Researcher: What surface does this minibinder cover? Its target is a bacterial DNA-binding protein.

Target sequence: MDPNELISQAEAARIRKVTKQAIAKLVKSGRLRSISVGGHILIYRVDVENFQPKKAGRKKKDTIDDKN

Starting binder sequence: EFIEDLPVPELEQELQYAIEDKIQIAAIIARYIELDRAGAISRAEYEWIMRLFRKYFKRAKENIKELKELIKKKKAQQQ

The two are predicted to dock like this:
């Protein structure tokens, strides 16, 4: 498997058997890295396949920055 | 969390998102066809993008079909 293979959020949702909205939330929070290709947000397949669901030790505090 | 466990209203929302995703992918494909015809991108870039987004378009269509079938199944079970 190419470690740099890019997939859509819809494909990520299919692989994980979750909603696309669940994947979009992970991307938005920074829990899945993303890249823009042709103005479209894609994610790495390897990150989707290796993603570990959030555990108690991973709080959202790291992703909330006051930049907004 | 798992898509098969969602109630019908939430599945219908997911179907709407899937339809919007397909429309967005189609728009990207159409845009790159136009850019290639105008000579605004290299042939190599065009072929790279099209290989990627044609695959995503196919997957988007399959996702819509699967969601529609799941919704129909759940509605029948509620009868």
């Amino acid at each position: 498997m190419d470690p740099n293979e890019l997939i859509s959020q819809a494909e990520a949702a299919r692989i994980r058997k979750v909603t696309k909205q669940a994947i979009a939330k992970l991307v938005k929070s920074g829990r899945l890295r993303s890249i823009s290709v042709g103005g479209h947000i894609l994610i790495y397949r390897v990150d989707v396949e290796n993603f570990q669901p959030k555990k108690a030790g991973r709080k959202k505090k790291d992703t909330i920055d006051d930049k907004n | 969390e798992f898509i098969e466990d969602l109630p019908v209203p939430e599945l219908e929302q997911e179907l709407q998102y899937a339809i919007e995703d397909k429309i967005q992918i189609a728009a990207i494909i159409a845009r790159y066809i136009e850019l290639d015809r105008a000579g605004a991108i290299s042939r190599a870039e065009y072929e790279w993008i099209m290989r990627l987004f044609r695959k995503y378009f196919k997957r988007a269509k399959e996702n819509i079909k699967e969601l529609k079938e799941l919704i129909k199944k759940k509605k029948a079970q509620q009868q």

Modeller: The binder's two helices lie across a largely nonpolar patch formed by the target's Leu6, Ile7, Val37, His40 and Leu42, with the charged Glu5, Glu11, Arg14 and Lys20 nearby. Its N-terminal loop runs along target Lys17. All structures and binding effects here are computed, not measured, and may be mistaken.

Researcher: The first step makes two replacements in the binder, Glu1Pro and Glu14Met. Glu1 grazes the target around Lys17 to Thr19, while Glu14 rests on Thr19 and hydrogen-bonds to the Lys20 backbone. What happens?

Modeller: The pair is predicted to be harmful, and the model cannot place the binder reliably. Methionine's side chain cannot keep that hydrogen bond, though either replacement could be responsible. The starting design remains the parent, the best so far on which each step builds.

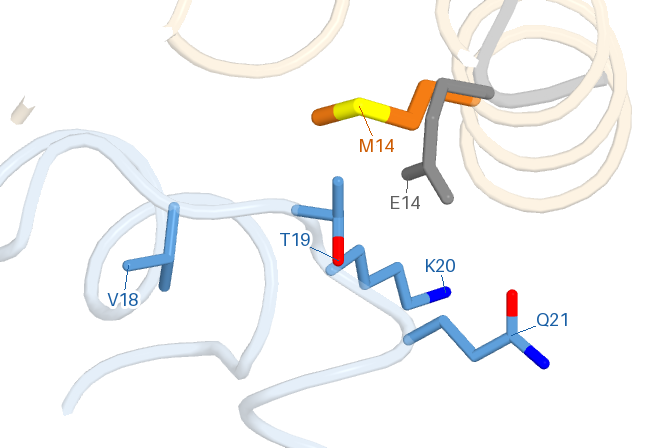
Glu14Met is laid onto the earlier pose near target Thr19 and Lys20, with the old side chain gray, the new one orange and target residues blue. Throughout, dashed lines are the polar contacts of just the one model drawn; the text follows the consensus of the predictions, so the two can differ.

Researcher: What about Tyr56Leu? In the second helix, Tyr56 contacts target Leu6, Ile7, Ser8 and Leu42 and hydrogen-bonds to the Leu6 backbone.

Modeller: This design is far more likely to bind, by the model, and becomes the parent. Leu56 touches just Ile7 and Leu42. Binder Asp21 gains a hydrogen bond to His40, and Arg31 one to the Gly38 backbone, although two salt bridges go. The smaller nonpolar side chain probably lets the helices settle better.

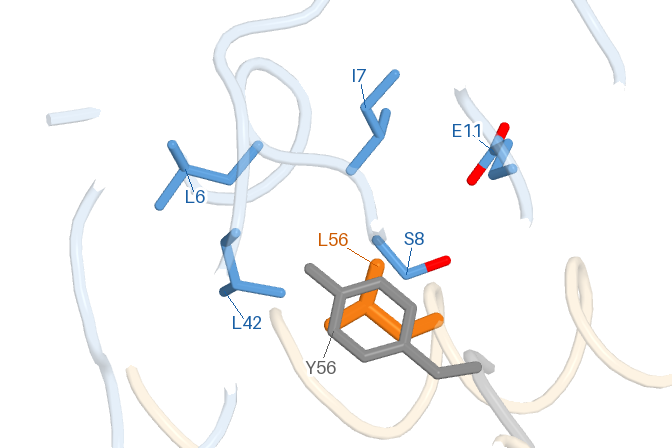
Tyr56Leu is shown with target Leu6, Ile7, Ser8 and Leu42.

Researcher: In the first helix, Ile28 lies against target His40. How does Ile28Glu fare?

Modeller: It is predicted to be harmful. Glu28 still meets His40, but the hydrogen bonds from binder Asp21 and Arg31 disappear. A charged group may fit poorly in this spot.

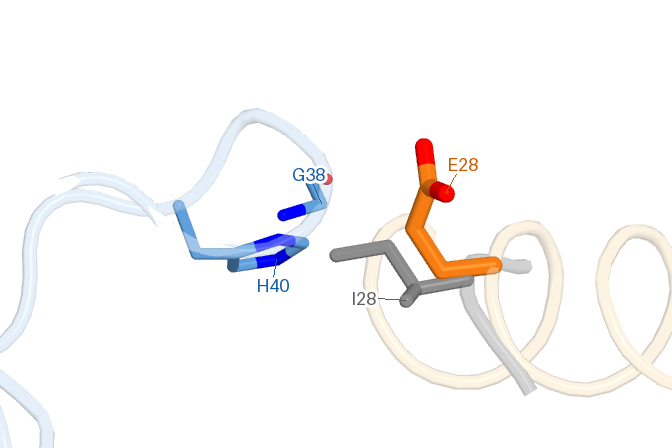
Ile28Glu is shown beside target Gly38 and His40.

Researcher: Take Arg31His with Leu56Met. Arg31 bonds to the target's Gly38 backbone, and Leu56 sits on Ile7 and Leu42.

Modeller: By the model, that variant is less likely to bind. The shorter His31 has no lasting target contact, and Met56 trades Ile7 for His40. Either loss could matter.

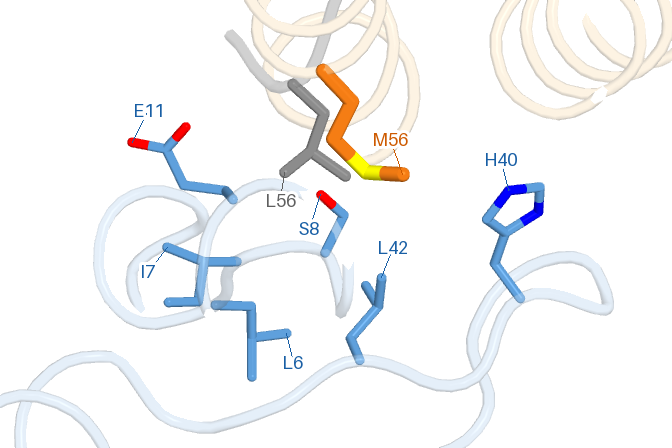
Leu56Met is shown among target Ile7, His40 and Leu42.

Researcher: And Glu1Lys with Arg51Gln? Glu1 only brushes target Lys17 and Val18, and Arg51 leans on Pro3.

Modeller: Together they are predicted to be harmless, but no improvement, so the parent stays. Both new residues keep the old contacts, and a few hydrogen bonds appear elsewhere. Neither original charge seems essential.

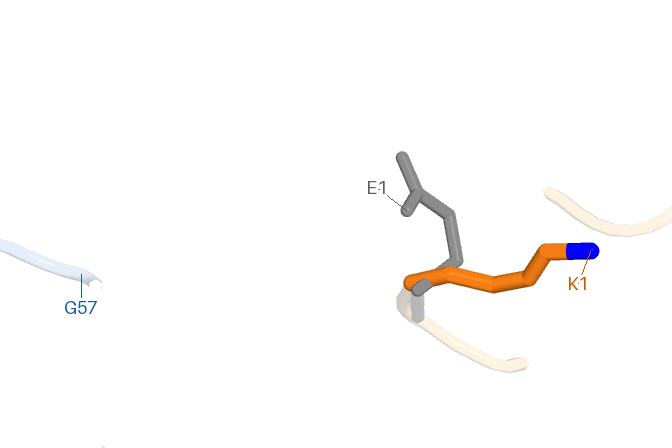
Glu1Lys is shown with target Gly57.

Researcher: Trp48Leu comes with Leu52Phe. Trp48 covers target Met1, Pro3 and Leu6 and bonds to the Met1 backbone. Leu52 touches Pro3, Leu6, Val37 and Leu42.

Modeller: The prediction is that they are very harmful, and no dependable pose emerges. Phenylalanine may crowd the nonpolar patch, but its effect cannot be separated from the loss of tryptophan.

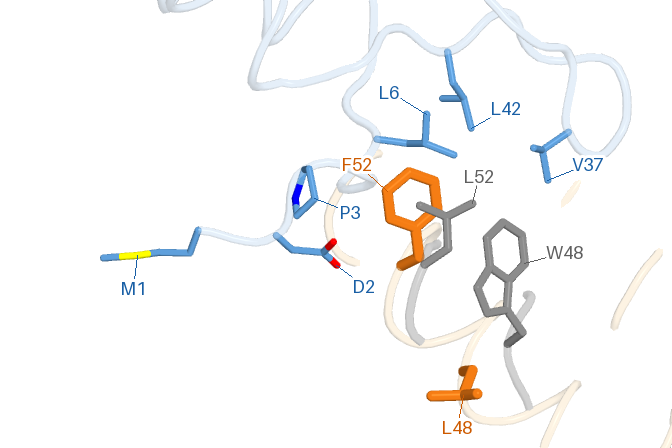
Trp48Leu and Leu52Phe are shown near target Pro3, Leu6, Val37 and Leu42.

Researcher: What of Phe2Tyr with Leu56Tyr? Phe2 skims target Arg16 and Lys17, while Leu56 contacts Ile7 and Leu42.

Modeller: This binder is much less likely to bind, by the model. Tyr2 sits much as Phe2 does. Tyr56 regains its bond to the Leu6 backbone, but binder residues 48, 51 and 52 lose contacts with Met1 or Pro3. Given the earlier single replacement, Tyr56 is the likelier cause: an extra hydrogen bond need not mean a better fit.

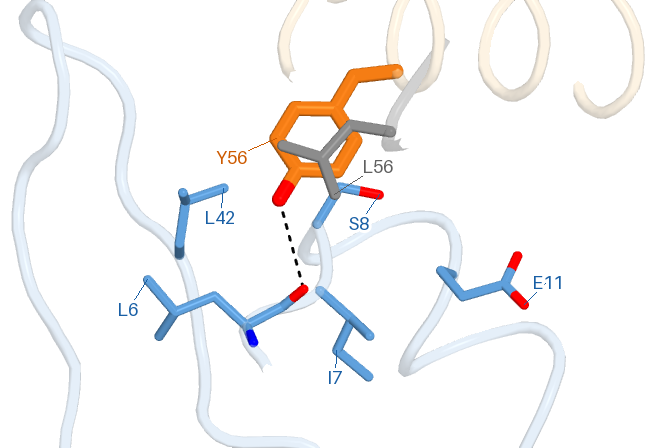
Leu56Tyr is shown with target Leu6, Ile7, Ser8 and Leu42.

Researcher: Consider Tyr17Asp with Trp48Tyr. Tyr17 has only slight contact with target Lys20, and Trp48 lies over Met1, Pro3 and Leu6.

Modeller: They are predicted to be helpful, and both pass into the new parent. Asp17 holds no steady contact, Tyr48 just grazes Leu6, and binder Lys55 recovers a salt bridge with Glu5. Packing around the target's N-terminus actually shrinks, so the contacts do not readily explain the gain.

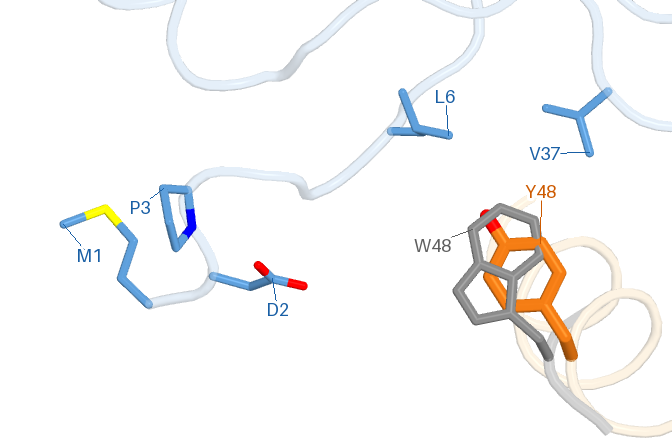
Trp48Tyr is shown near target Met1, Pro3 and Leu6.

Researcher: How about Glu14Val with Leu56Ala? Glu14 touches target Thr19 and bonds to the Lys20 backbone, and Leu56 rests on Ile7 and Leu42.

Modeller: Binding becomes far less likely, by the model, which finds no trustworthy placement. Valine cannot make the side-chain hydrogen bond, and alanine probably leaves a gap over the nonpolar patch. Both may contribute.

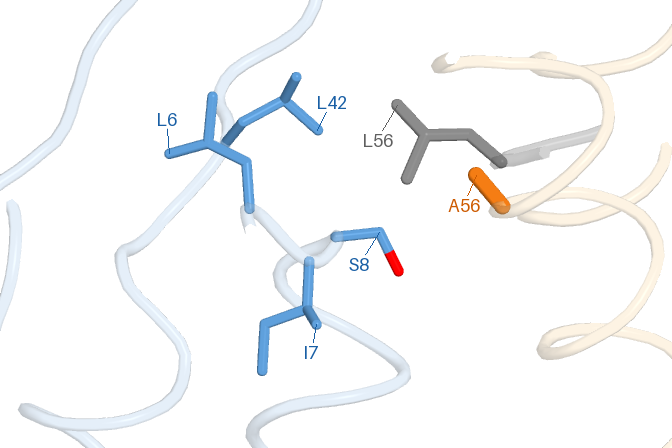
Leu56Ala is shown opposite target Ile7 and Leu42.

Researcher: Leu52 nestles against target Val37 and Leu42. What does Leu52Arg do alone?

Modeller: It is predicted to be severely harmful, again leaving the pose uncertain. Burying a long, charged side chain against two hydrocarbon groups would be costly, which is the likely reason.

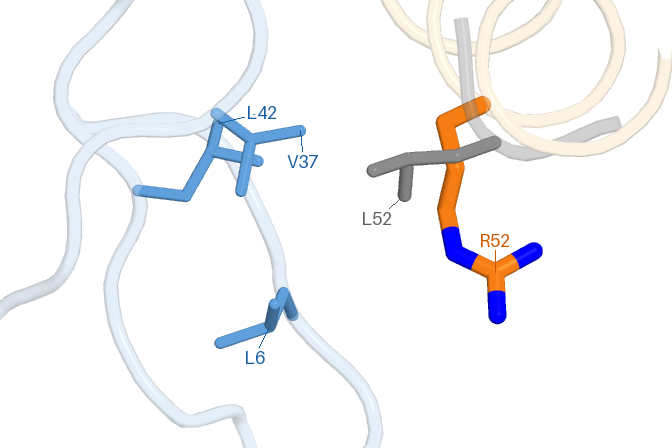
Leu52Arg is shown with target Leu6, Val37 and Leu42.

Researcher: Next come Ile3Trp and Tyr48Trp. Ile3 touches target Lys17 and Val18, with a backbone-to-backbone hydrogen bond to Lys17. Tyr48 lightly meets Leu6.

Modeller: The model makes this pair far less likely to bind. Trp48 recovers its N-terminal contacts, but Trp3 leaves Lys17 for Arg14, and the salt bridges from binder Lys55 to Glu5 and Glu62 to Arg14 break. The bulky ring may dislodge the binder's loop, though Trp48 could share the blame.

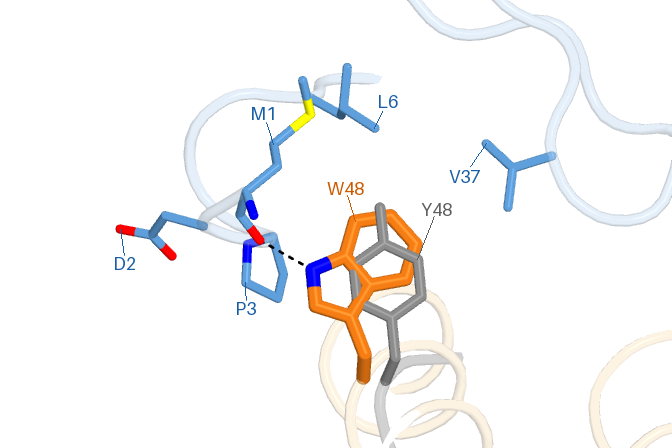
Tyr48Trp is shown near target Met1, Pro3 and Leu6.

Researcher: And Leu52Trp, in place of the leucine on target Val37 and Leu42?

Modeller: That is predicted to be very harmful. Trp52 contacts Asn4, Glu5 and Leu6 instead, and binder Lys55 loses its salt bridge. Being hydrophobic is apparently not enough, since the ring seems too large for leucine's place.

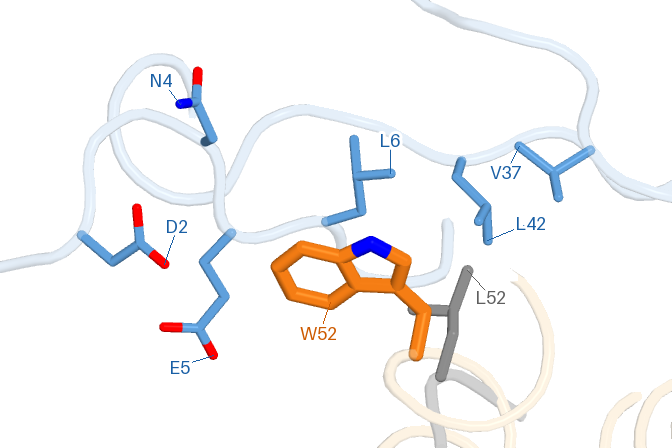
Leu52Trp is shown among target Asn4, Glu5, Leu6, Val37 and Leu42.

Researcher: Its neighbour Phe53 lies on target Val37 and His40. What follows from Phe53Thr?

Modeller: The result is much less likely to bind, by the model. Thr53 keeps no stable target contact, and binder Gln24 lets go of His40. Threonine is probably too short to cover the surface that the ring does.

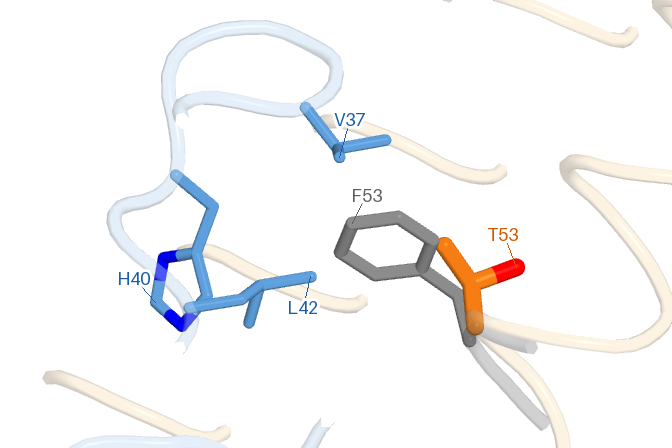
Phe53Thr is shown facing target Val37, His40 and Leu42.

Researcher: Ile28Thr is paired with Lys55Arg. Ile28 touches target His40, and Lys55 forms a salt bridge with Glu5.

Modeller: The combination is predicted to be helpful and becomes the parent. Thr28 keeps the His40 contact and adds a hydrogen bond to it. Arg55 keeps the bridge, lies along Glu5 and bonds to the Leu6 backbone. Elsewhere, binder Glu1 pairs with the Thr19 backbone and Asp17 bridges to Lys20, while Glu14 and Asp21 each lose a hydrogen bond. Both replacements add a polar link without giving up their partner, so either may account for the gain.

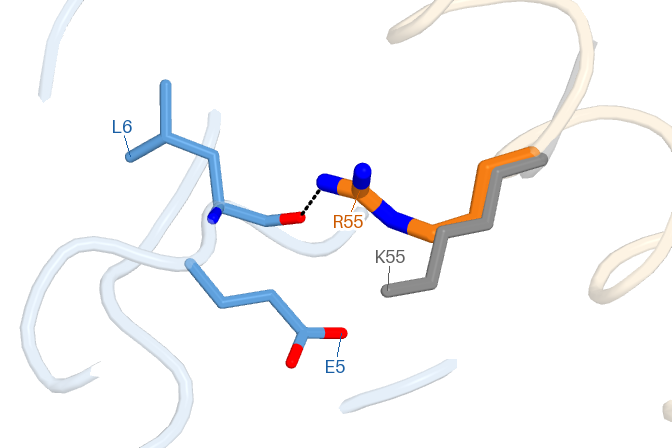
Lys55Arg is shown with target Glu5 and Leu6.

Researcher: What about Arg59Glu with Glu62Gln? Arg59 forms a salt bridge with target Glu11 but sits near the like-charged Arg45. Glu62 pairs with Arg14.

Modeller: They are predicted to be harmless, with no clear benefit, and are not kept. Glu59 bridges to Arg45 but now faces Glu11's negative charge. Gln62 hardly reaches Arg14, and binder Arg55 loses its bridge while contacts with Pro3 return. On this surface of mixed charge, gains and losses plausibly cancel.

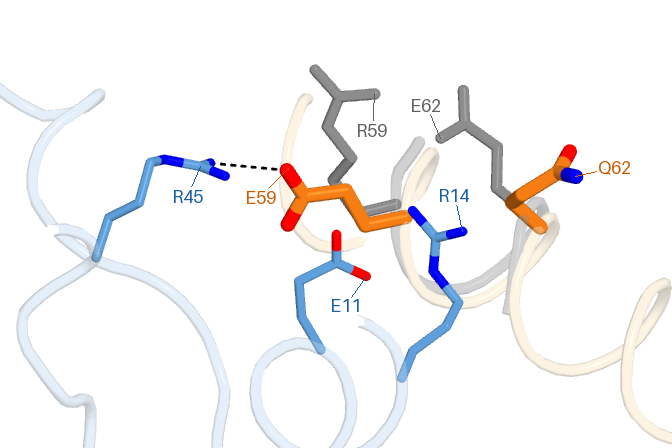
Arg59Glu and Glu62Gln are shown with target Glu11, Arg14 and Arg45.

Researcher: In this parent, Glu14 simply rests on target Thr19. How does Glu14Gln do?

Modeller: It is less likely to bind, by the model. Gln14 bonds to the backbones of Ala13 and Val18, while binder Glu1 and Ile3 lose their backbone bonds to Thr19 and Lys17. The new bonds seem to come at the loop's expense.

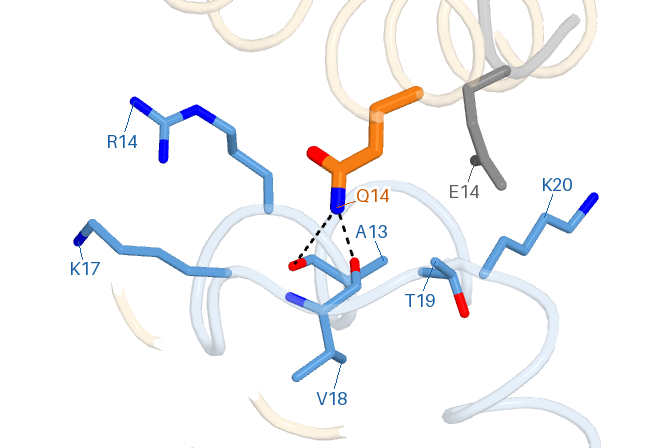
Glu14Gln is shown near target Ala13, Lys17, Val18 and Thr19.

Researcher: Suppose Pro7Ser accompanies Glu14Gln. Pro7, in the binder's loop, has no regular target contact, and Glu14 lies on Thr19.

Modeller: This too is predicted to be harmful. Ser7 stays clear of the target, Gln14 again bonds to Ala13 and Val18, and the same loop bonds vanish. Serine does not appear to offset the glutamine.

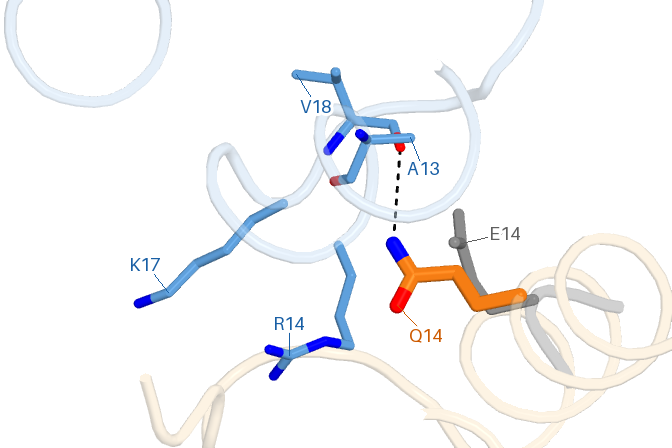
Glu14Gln is shown near target Ala13, Arg14 and Val18, with the old binder laid onto the new pose.

Researcher: And Glu14Gly, which removes the side chain touching target Thr19?

Modeller: By the model, it makes binding less likely. Gly14 holds no contact, both loop backbone bonds go, and binder Asp17 loses its bridge to Lys20. Since glutamine and glycine both unseat the loop, glutamate probably helps hold this end in position. Glycine may also loosen the helix.

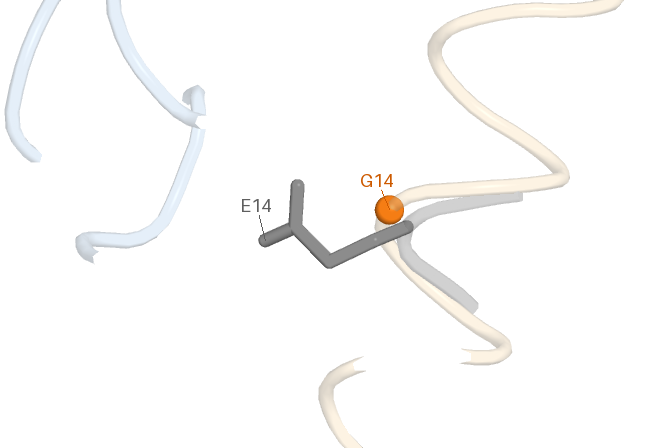
Glu14Gly is shown with the old binder laid onto the new pose and no target residue close enough to draw.

Researcher: What happens with Phe53Gln, where the ring covers target Val37 and His40?

Modeller: It is predicted to be highly harmful. Gln53 hydrogen-bonds to His40 but gives up Val37, and binder Arg31 loses its bond to Gly38. As with threonine, a polar side chain seems a poor substitute for broad nonpolar contact.

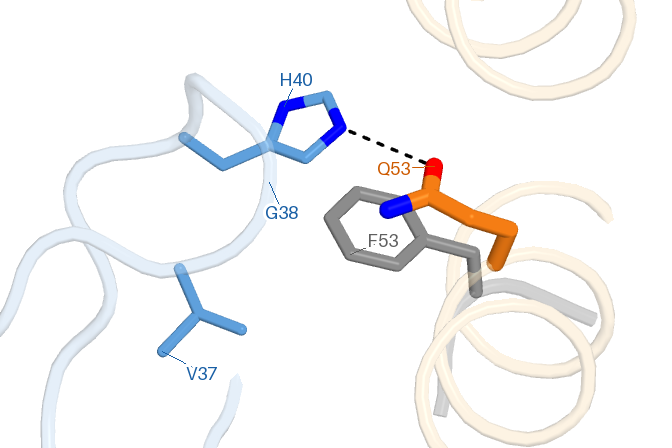
Phe53Gln is shown with target Val37, Gly38 and His40.

Researcher: Which design comes out best overall?

Modeller: The one carrying Tyr17Asp, Ile28Thr, Trp48Tyr, Lys55Arg and Tyr56Leu. By the model, it is far more likely to bind than the start, and its interface is predicted with confidence.

Final sequence: EFIEDLPVPELEQELQDAIEDKIQIAATIARYIELDRAGAISRAEYEYIMRLFRRLFKRAKENIKELKELIKKKKAQQQ

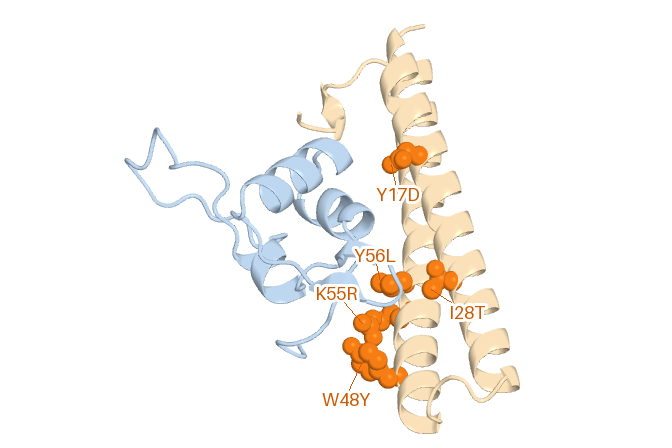
The final complex has the target in pale blue, the binder in pale orange and side chains that differ from the start as orange spheres.

Researcher: So what does this target want from a binder?

Modeller: The predictions favor a closely fitted nonpolar centre: binder Leu52 on target Val37 and Leu42, Phe53 on Val37 and His40, and Leu56 on Ile7 and Leu42. They also favor Glu14 on Thr19, with the binder's loop paired to the backbones of Lys17 and Thr19.

Around that centre, the preferred design has Thr28 bonding to His40, Arg55 pairing with Glu5, Asp17 facing Lys20 and Tyr48 in place of tryptophan, though these are supported only as pairs of replacements. The charges at binder positions 59 and 62 look more negotiable.

The predictions argue against arginine or tryptophan at binder position 52, polar residues at 53, tyrosine at 56, glutamate at 28 and the loss of Glu14, even where a replacement brings a new hydrogen bond.